# Fitting a helical minibinder to a DUF503 protein

A binder at this site must pair with charges of both signs while covering nonpolar and aromatic side chains that lie among them. The surface belongs to a DUF503 domain-containing protein from a Bacillota bacterium, and the binder is an 84-residue miniprotein that meets it with two helices. All structures and binding changes here come from computational prediction, not experiment.

Target sequence: MVVGTLRVTLSLDGAQSLKEKRRIVQSLVQRLHNEFPVSVSEVDDHEVWTRATLGVAYVSNDGRHADRVLAQVVRYLEREREAYVVDYEVEIR

Starting binder: SEEEARQRELRELRGELREVRERRESVLGDVPELKAELAAAEASGDEEETERVRRRLRRAQHQAETAEKLAKRKARLIESVEAQ

## Step 1: E9R, E16P and R59L

Binder Glu9 grazes target Arg68, and binder Glu16 grazes target Gln72 and Arg75. Binder Arg59 hydrogen-bonds to the backbone of target Glu80 and rests on Tyr84. Together, the replacements seem unfavorable to predicted binding.

No reliable pose emerges, and each is suspect: arginine faces a positive patch, proline disrupts helices, and leucine's side chain cannot hydrogen-bond.

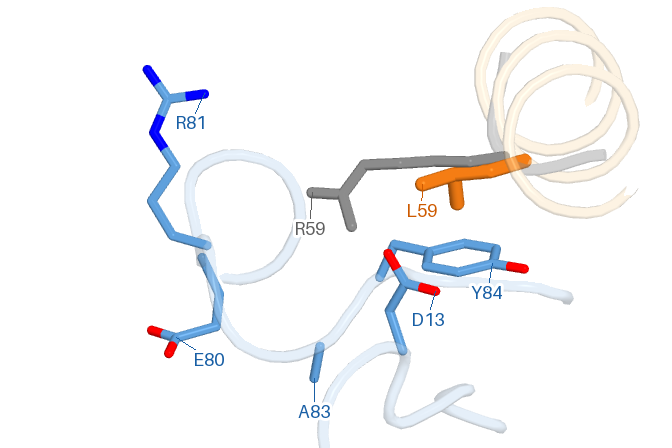
R59L overlaid on the earlier pose near target Glu80 and Tyr84, with the old side chain gray, the new one orange and target residues blue. Throughout, dashed lines are the polar contacts of just the one model drawn; the text goes by what most predictions agree on, which may be fewer bonds.

## Step 2: V81D

Binder Val81, late in the second helix, lies against target Arg64. The variant is predicted to underperform the starting design.

Its placement is uncertain. Aspartate might pair with arginine, but perhaps nonpolar packing matters more here.

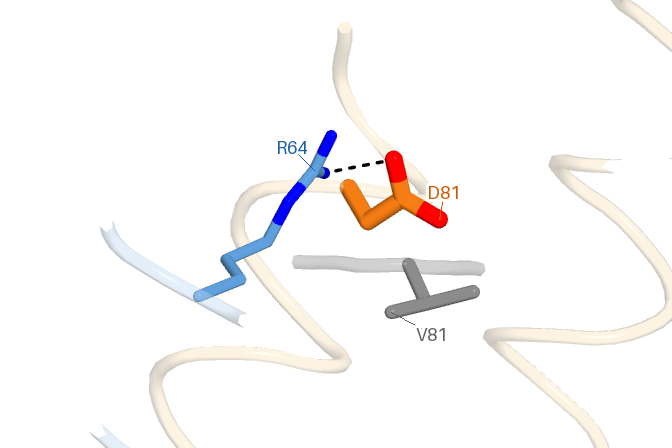
V81D beside target Arg64.

## Step 3: E16Y

Binder Glu16, in the first helix, only brushes target Gln72 and Arg75. Predicted binding after E16Y is weaker.

Again the pose is unresolved. Removing an acid near the target's arginines may cost attraction even without close contact.

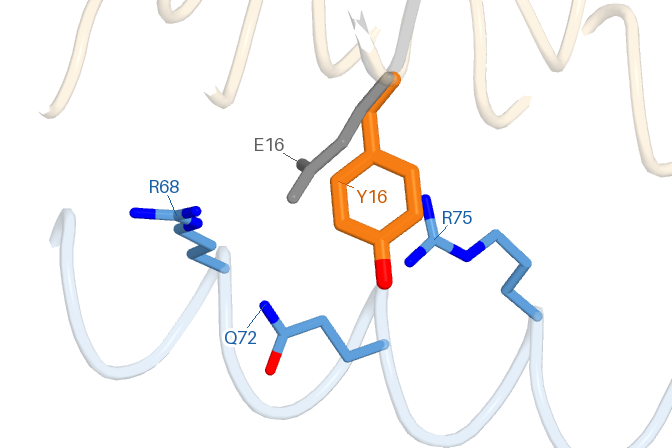
E16Y overlaid on the earlier pose near target Arg68, Gln72 and Arg75.

## Step 4: E16I, H62L and K74R

Alongside Glu16, this step replaces binder His62, which rests on target Tyr84 and Val86, and binder Lys74, which skims target Arg68 and Ala71. The combination appears to hurt predicted binding.

There is no dependable pose to assign blame, though the acid at 16 is again missing.

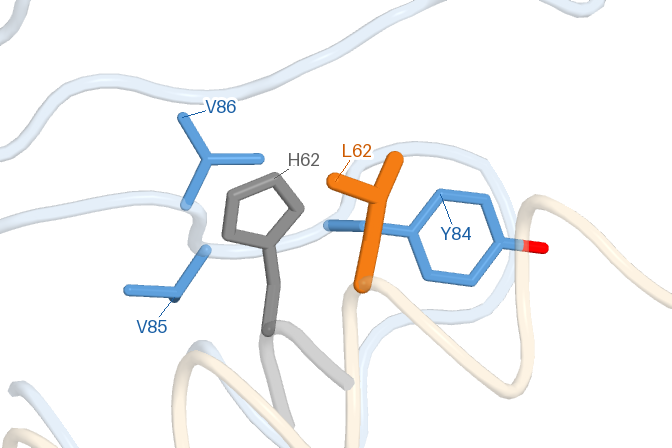
H62L near target Tyr84, Val85 and Val86.

## Step 5: R55K

Binder Arg55 forms a salt bridge with Asp13 in a target loop. The lysine variant roughly matches the starting design in predicted binding and is not kept.

Lysine preserves the charge, but with the pose uncertain, we cannot tell whether the bridge survives.

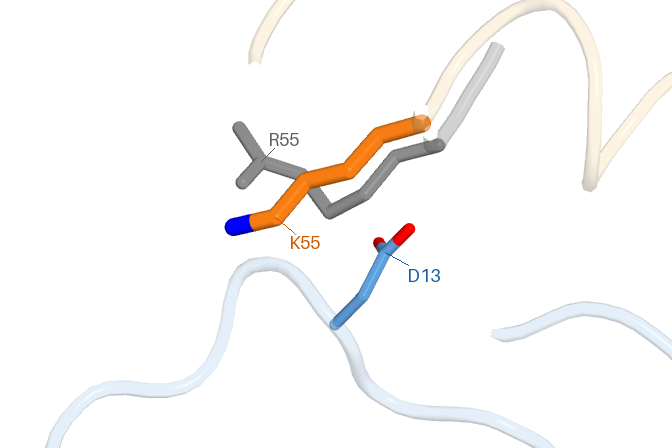
R55K beside target Asp13.

## Step 6: T66I

Binder Thr66, on the second helix, sits against target Glu78, Val85 and Tyr88. Predicted binding after T66I is much stronger, and this becomes the best design so far.

Isoleucine keeps those neighbors and adds target Asp87. It is branched like threonine but larger and nonpolar, so it probably fills the space beside the target's strand better. On the first helix, binder Glu9 gains a salt bridge to target Arg64 and binder Val20 meets target Arg75, although binder Lys74 approaches the like-charged target Arg68.

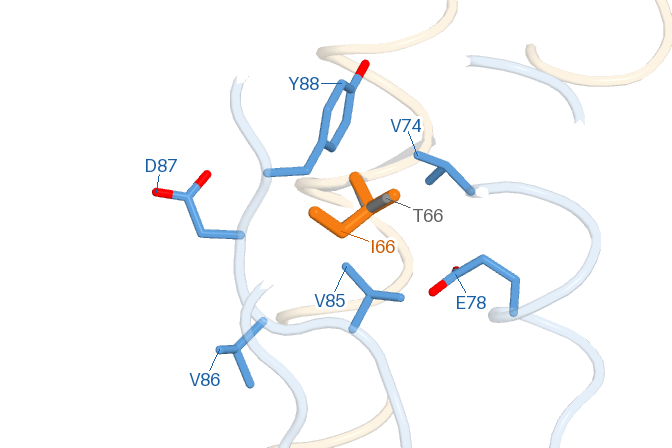
T66I among target Val74, Glu78, Val85 and Tyr88.

## Step 7: H62A, I66T and Q84E

Binder His62 covers target Tyr84 and Val86, binder Ile66 holds its new packing, and the binder's terminal Gln84 grazes target Arg64. In the best design so far, these replacements seem unfavorable to predicted binding.

Ala62 retains only target Tyr84, Thr66 hydrogen-bonds to target Glu78 but loses Asp87 and Tyr88, and Glu84 pairs with target Arg64. Binder Leu70 also leaves target Val74. Given step 6, losing isoleucine is the likeliest cause.

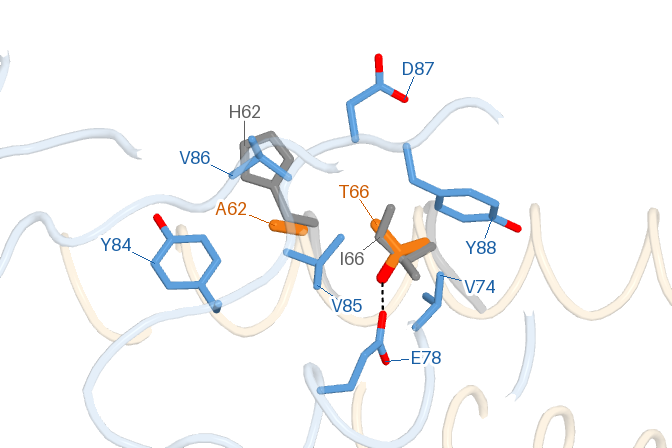
I66T and H62A near target Glu78, Tyr84 and Tyr88.

## Step 8: Q63N and S80E

Binder Gln63 just reaches target Glu78, while binder Ser80 has no stable partner. This variant is predicted to outperform the best design so far, and both replacements are carried forward.

Asn63 and binder Arg23 now pack against target Glu78 as Ile66 withdraws from it, and binder Glu9 packs against target Arg64. The shorter amide may fit better, but an indirect effect of binder Glu80, which makes no steady contact, remains possible.

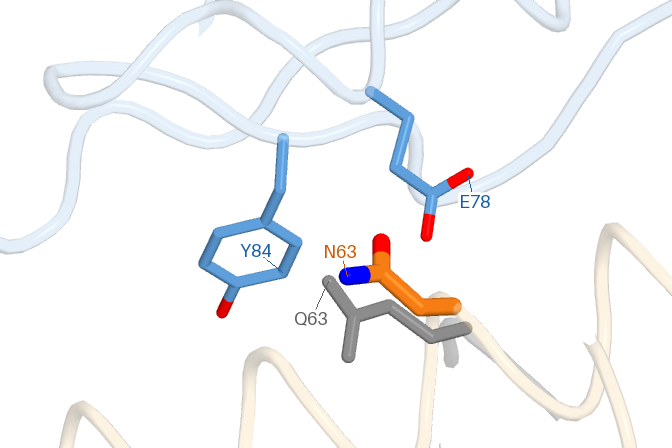
Q63N near target Glu78 and Tyr84.

## Step 9: H62A

Binder His62, lying on target Tyr84 and Val86, is now replaced alone. Predicted binding is about the same, and the histidine stays for now.

Alanine keeps only the Tyr84 contact, so the ring and its reach to Val86 appear dispensable.

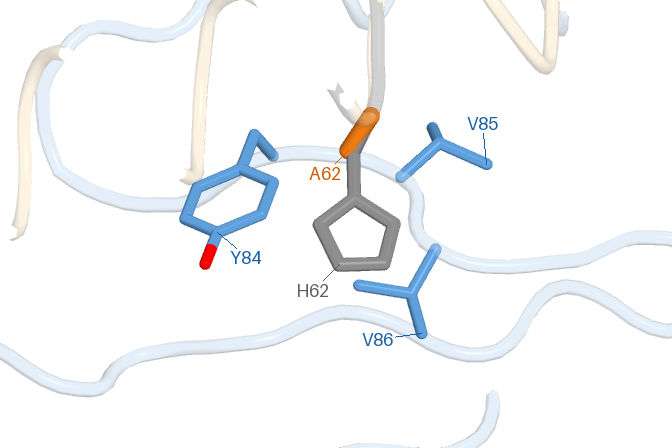
H62A near target Tyr84, Val85 and Val86.

## Step 10: R73K

Binder Arg73 forms a salt bridge with target Asp67 and packs against it and Val90. The replacement appears highly unfavorable to predicted binding.

No trustworthy pose remains. Since lysine keeps the charge, this position probably needs arginine's reach and flat guanidinium group, which can both hydrogen-bond and pack.

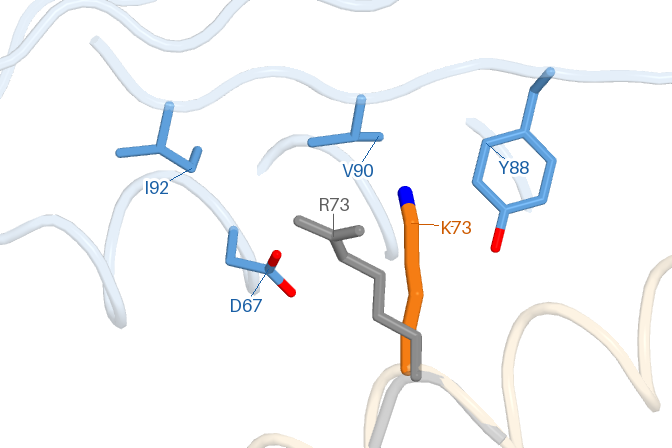
R73K overlaid on the earlier pose near target Asp67 and Val90.

## Step 11: R55H, R58M and H62W

Binder Arg55 leans on target Asp13, binder Arg58 forms a salt bridge with it, and binder His62 covers target Tyr84 and Val86. The variant is predicted to fall far below the best design so far.

Its pose is unresolved. Stripping both arginines from Asp13 could explain this, as could crowding by tryptophan.

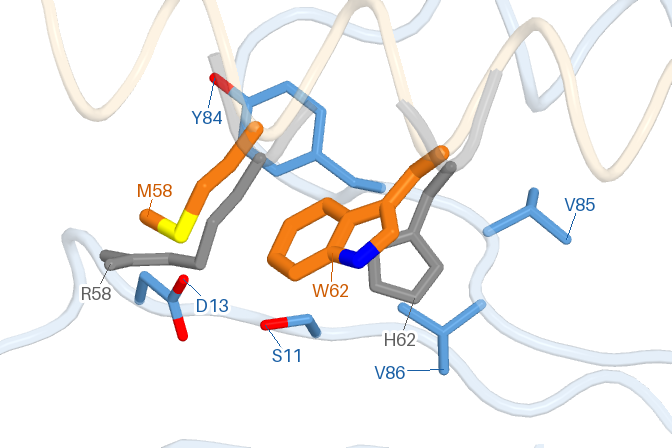
H62W and R58M near target Asp13, Tyr84 and Val86.

## Step 12: H62K

Binder His62, on target Tyr84 and Val86, becomes lysine. Predicted binding is essentially unchanged, and the replacement is not kept.

Lysine touches both residues, presumably through its aliphatic stem. As with alanine, the position seems permissive.

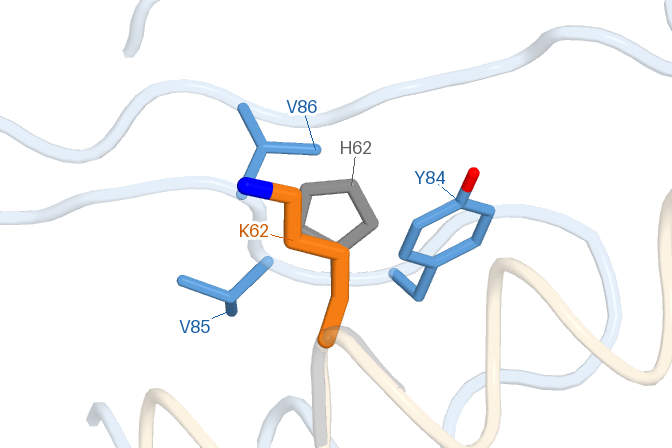
H62K near target Tyr84, Val85 and Val86.

## Step 13: R23K and R73N

Binder Arg23 forms a salt bridge with target Glu78, and binder Arg73 engages target Asp67 and Val90. Replacing both seems very damaging to predicted binding.

Lys23 hardly reaches Glu78, while Asn73 hydrogen-bonds to Asp67 but loses Val90. Both salt bridges vanish. Step 10 suggests that losing Arg73 could suffice, leaving Arg23's share unknown.

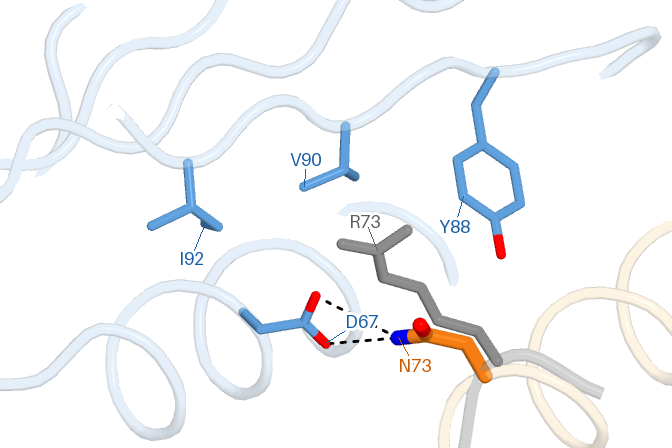
R73N near target Asp67, Tyr88 and Val90.

## Step 14: E16D, H62A and A67N

By now binder Glu16 forms a salt bridge with target Arg68. Binder His62 still covers target Tyr84 and Val86, and binder Ala67 has no lasting contact. The variant is predicted to outperform the best design so far, and all three replacements are kept.

Asp16 preserves the bridge, Ala62 touches target Tyr84, and Asn67 adds a hydrogen bond to target Glu78. Binder Glu12 also settles against target Arg68. Since H62A alone changed little, the gain probably comes from Asp16, Asn67 or both.

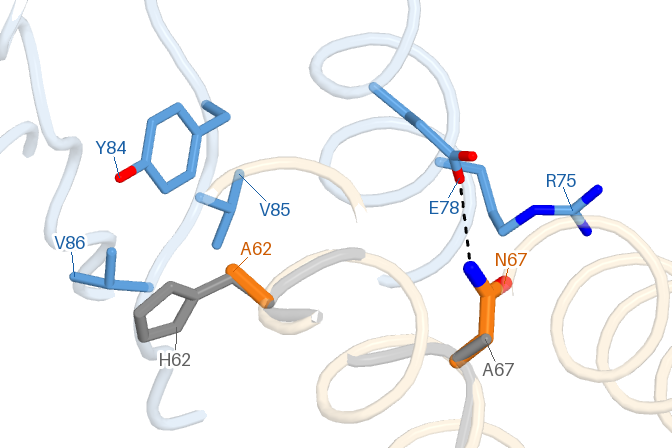
H62A and A67N near target Arg75, Glu78 and Tyr84.

## Step 15: R23Q, R59S and K74E

Binder Arg23 pairs with target Glu78. Binder Arg59 hydrogen-bonds to the backbone of target Glu80, Arg81 and Ala83, and packs on Arg81 and Tyr84. Binder Lys74 skims target Asp67, Arg68 and Ala71. Predicted binding after these replacements is weaker.

Gln23 loses steady contact, Ser59 keeps only target Tyr84, and Glu74 just brushes target Ala71. Binder Asp16 gains a bridge to target Arg75, and binder Asn63 and Ile66 rearrange around target Glu78, but this apparently cannot offset the lost arginine contacts.

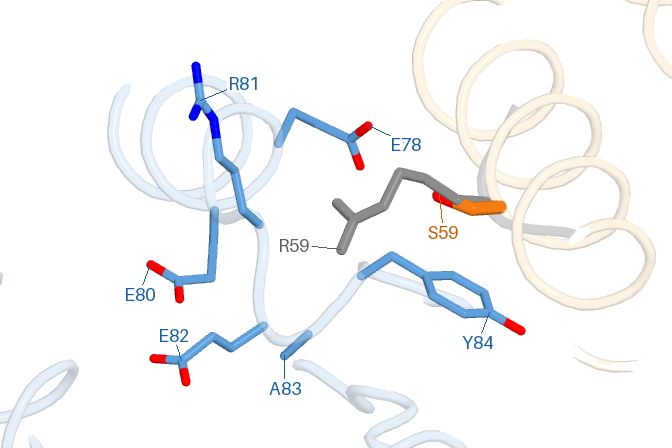
R59S near target Glu80, Arg81, Ala83 and Tyr84.

## Step 16: S26R and Q84D

Binder Ser26 has no stable partner, and binder Gln84 grazes target Arg64. The pair seems unfavorable to predicted binding.

Asp84 forms a salt bridge with target Arg64, while Arg26 finds no partner and binder Arg23 comes close to target Arg75. Repulsion may outweigh an exposed terminal bridge, though neither replacement is isolated.

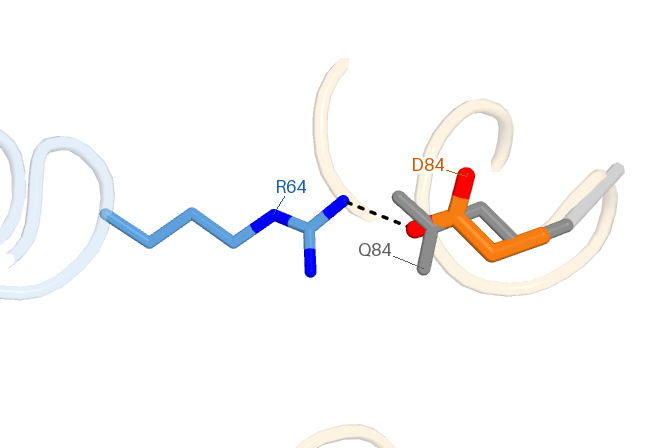
Q84D beside target Arg64.

## What this target wants from a binder

The best design overall comes from step 14 and carries E16D, H62A, Q63N, T66I, A67N and S80E. It is predicted to bind far better than the start, with a confidently modelled interface.

Final binder: SEEEARQRELRELRGDLREVRERRESVLGDVPELKAELAAAEASGDEEETERVRRRLRRAQANAEINEKLAKRKARLIEEVEAQ

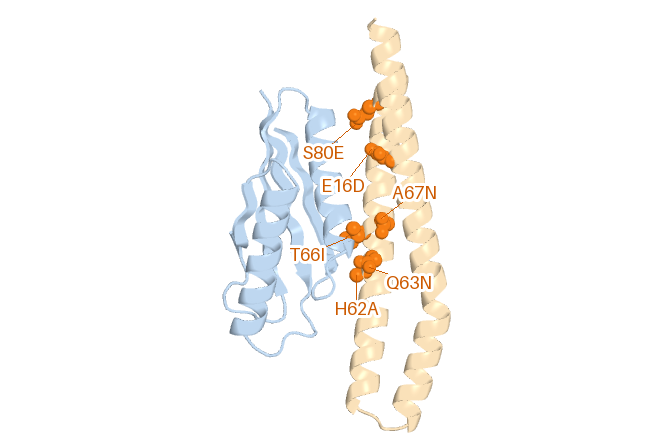
The final complex, with the target pale blue, the binder pale orange and the changed side chains as orange spheres.

The predictions favor a nonpolar center on the binder's second helix: isoleucine at 66 against target Val85 and Tyr88, beside Leu70 on target Ala71, Val74 and Tyr88. They also favor arginine at binder 73, spanning target Asp67 and Val90. Positions 66 and 73 have the clearest evidence from single replacements.

Around that center, the modelled charges are complementary. Binder acids at 9, 12, 16 and 19 face target Arg64, Arg68 and Arg75, while binder Arg58 and Lys69 meet target Asp13 and Asp87. Binder Arg59 holds the backbone of a target loop, and binder Arg23, Asn63 and Asn67 surround target Glu78, though their individual contributions are untested. Binder position 62 accepts histidine, alanine or lysine.

The predictions argue against threonine at binder 66, lysine at 73, aspartate for Val81 and losing the acid at 16. Both variants with an acid at binder 84 gain a salt bridge yet are predicted to bind less well, so a new charge pair is not enough reason to keep a design.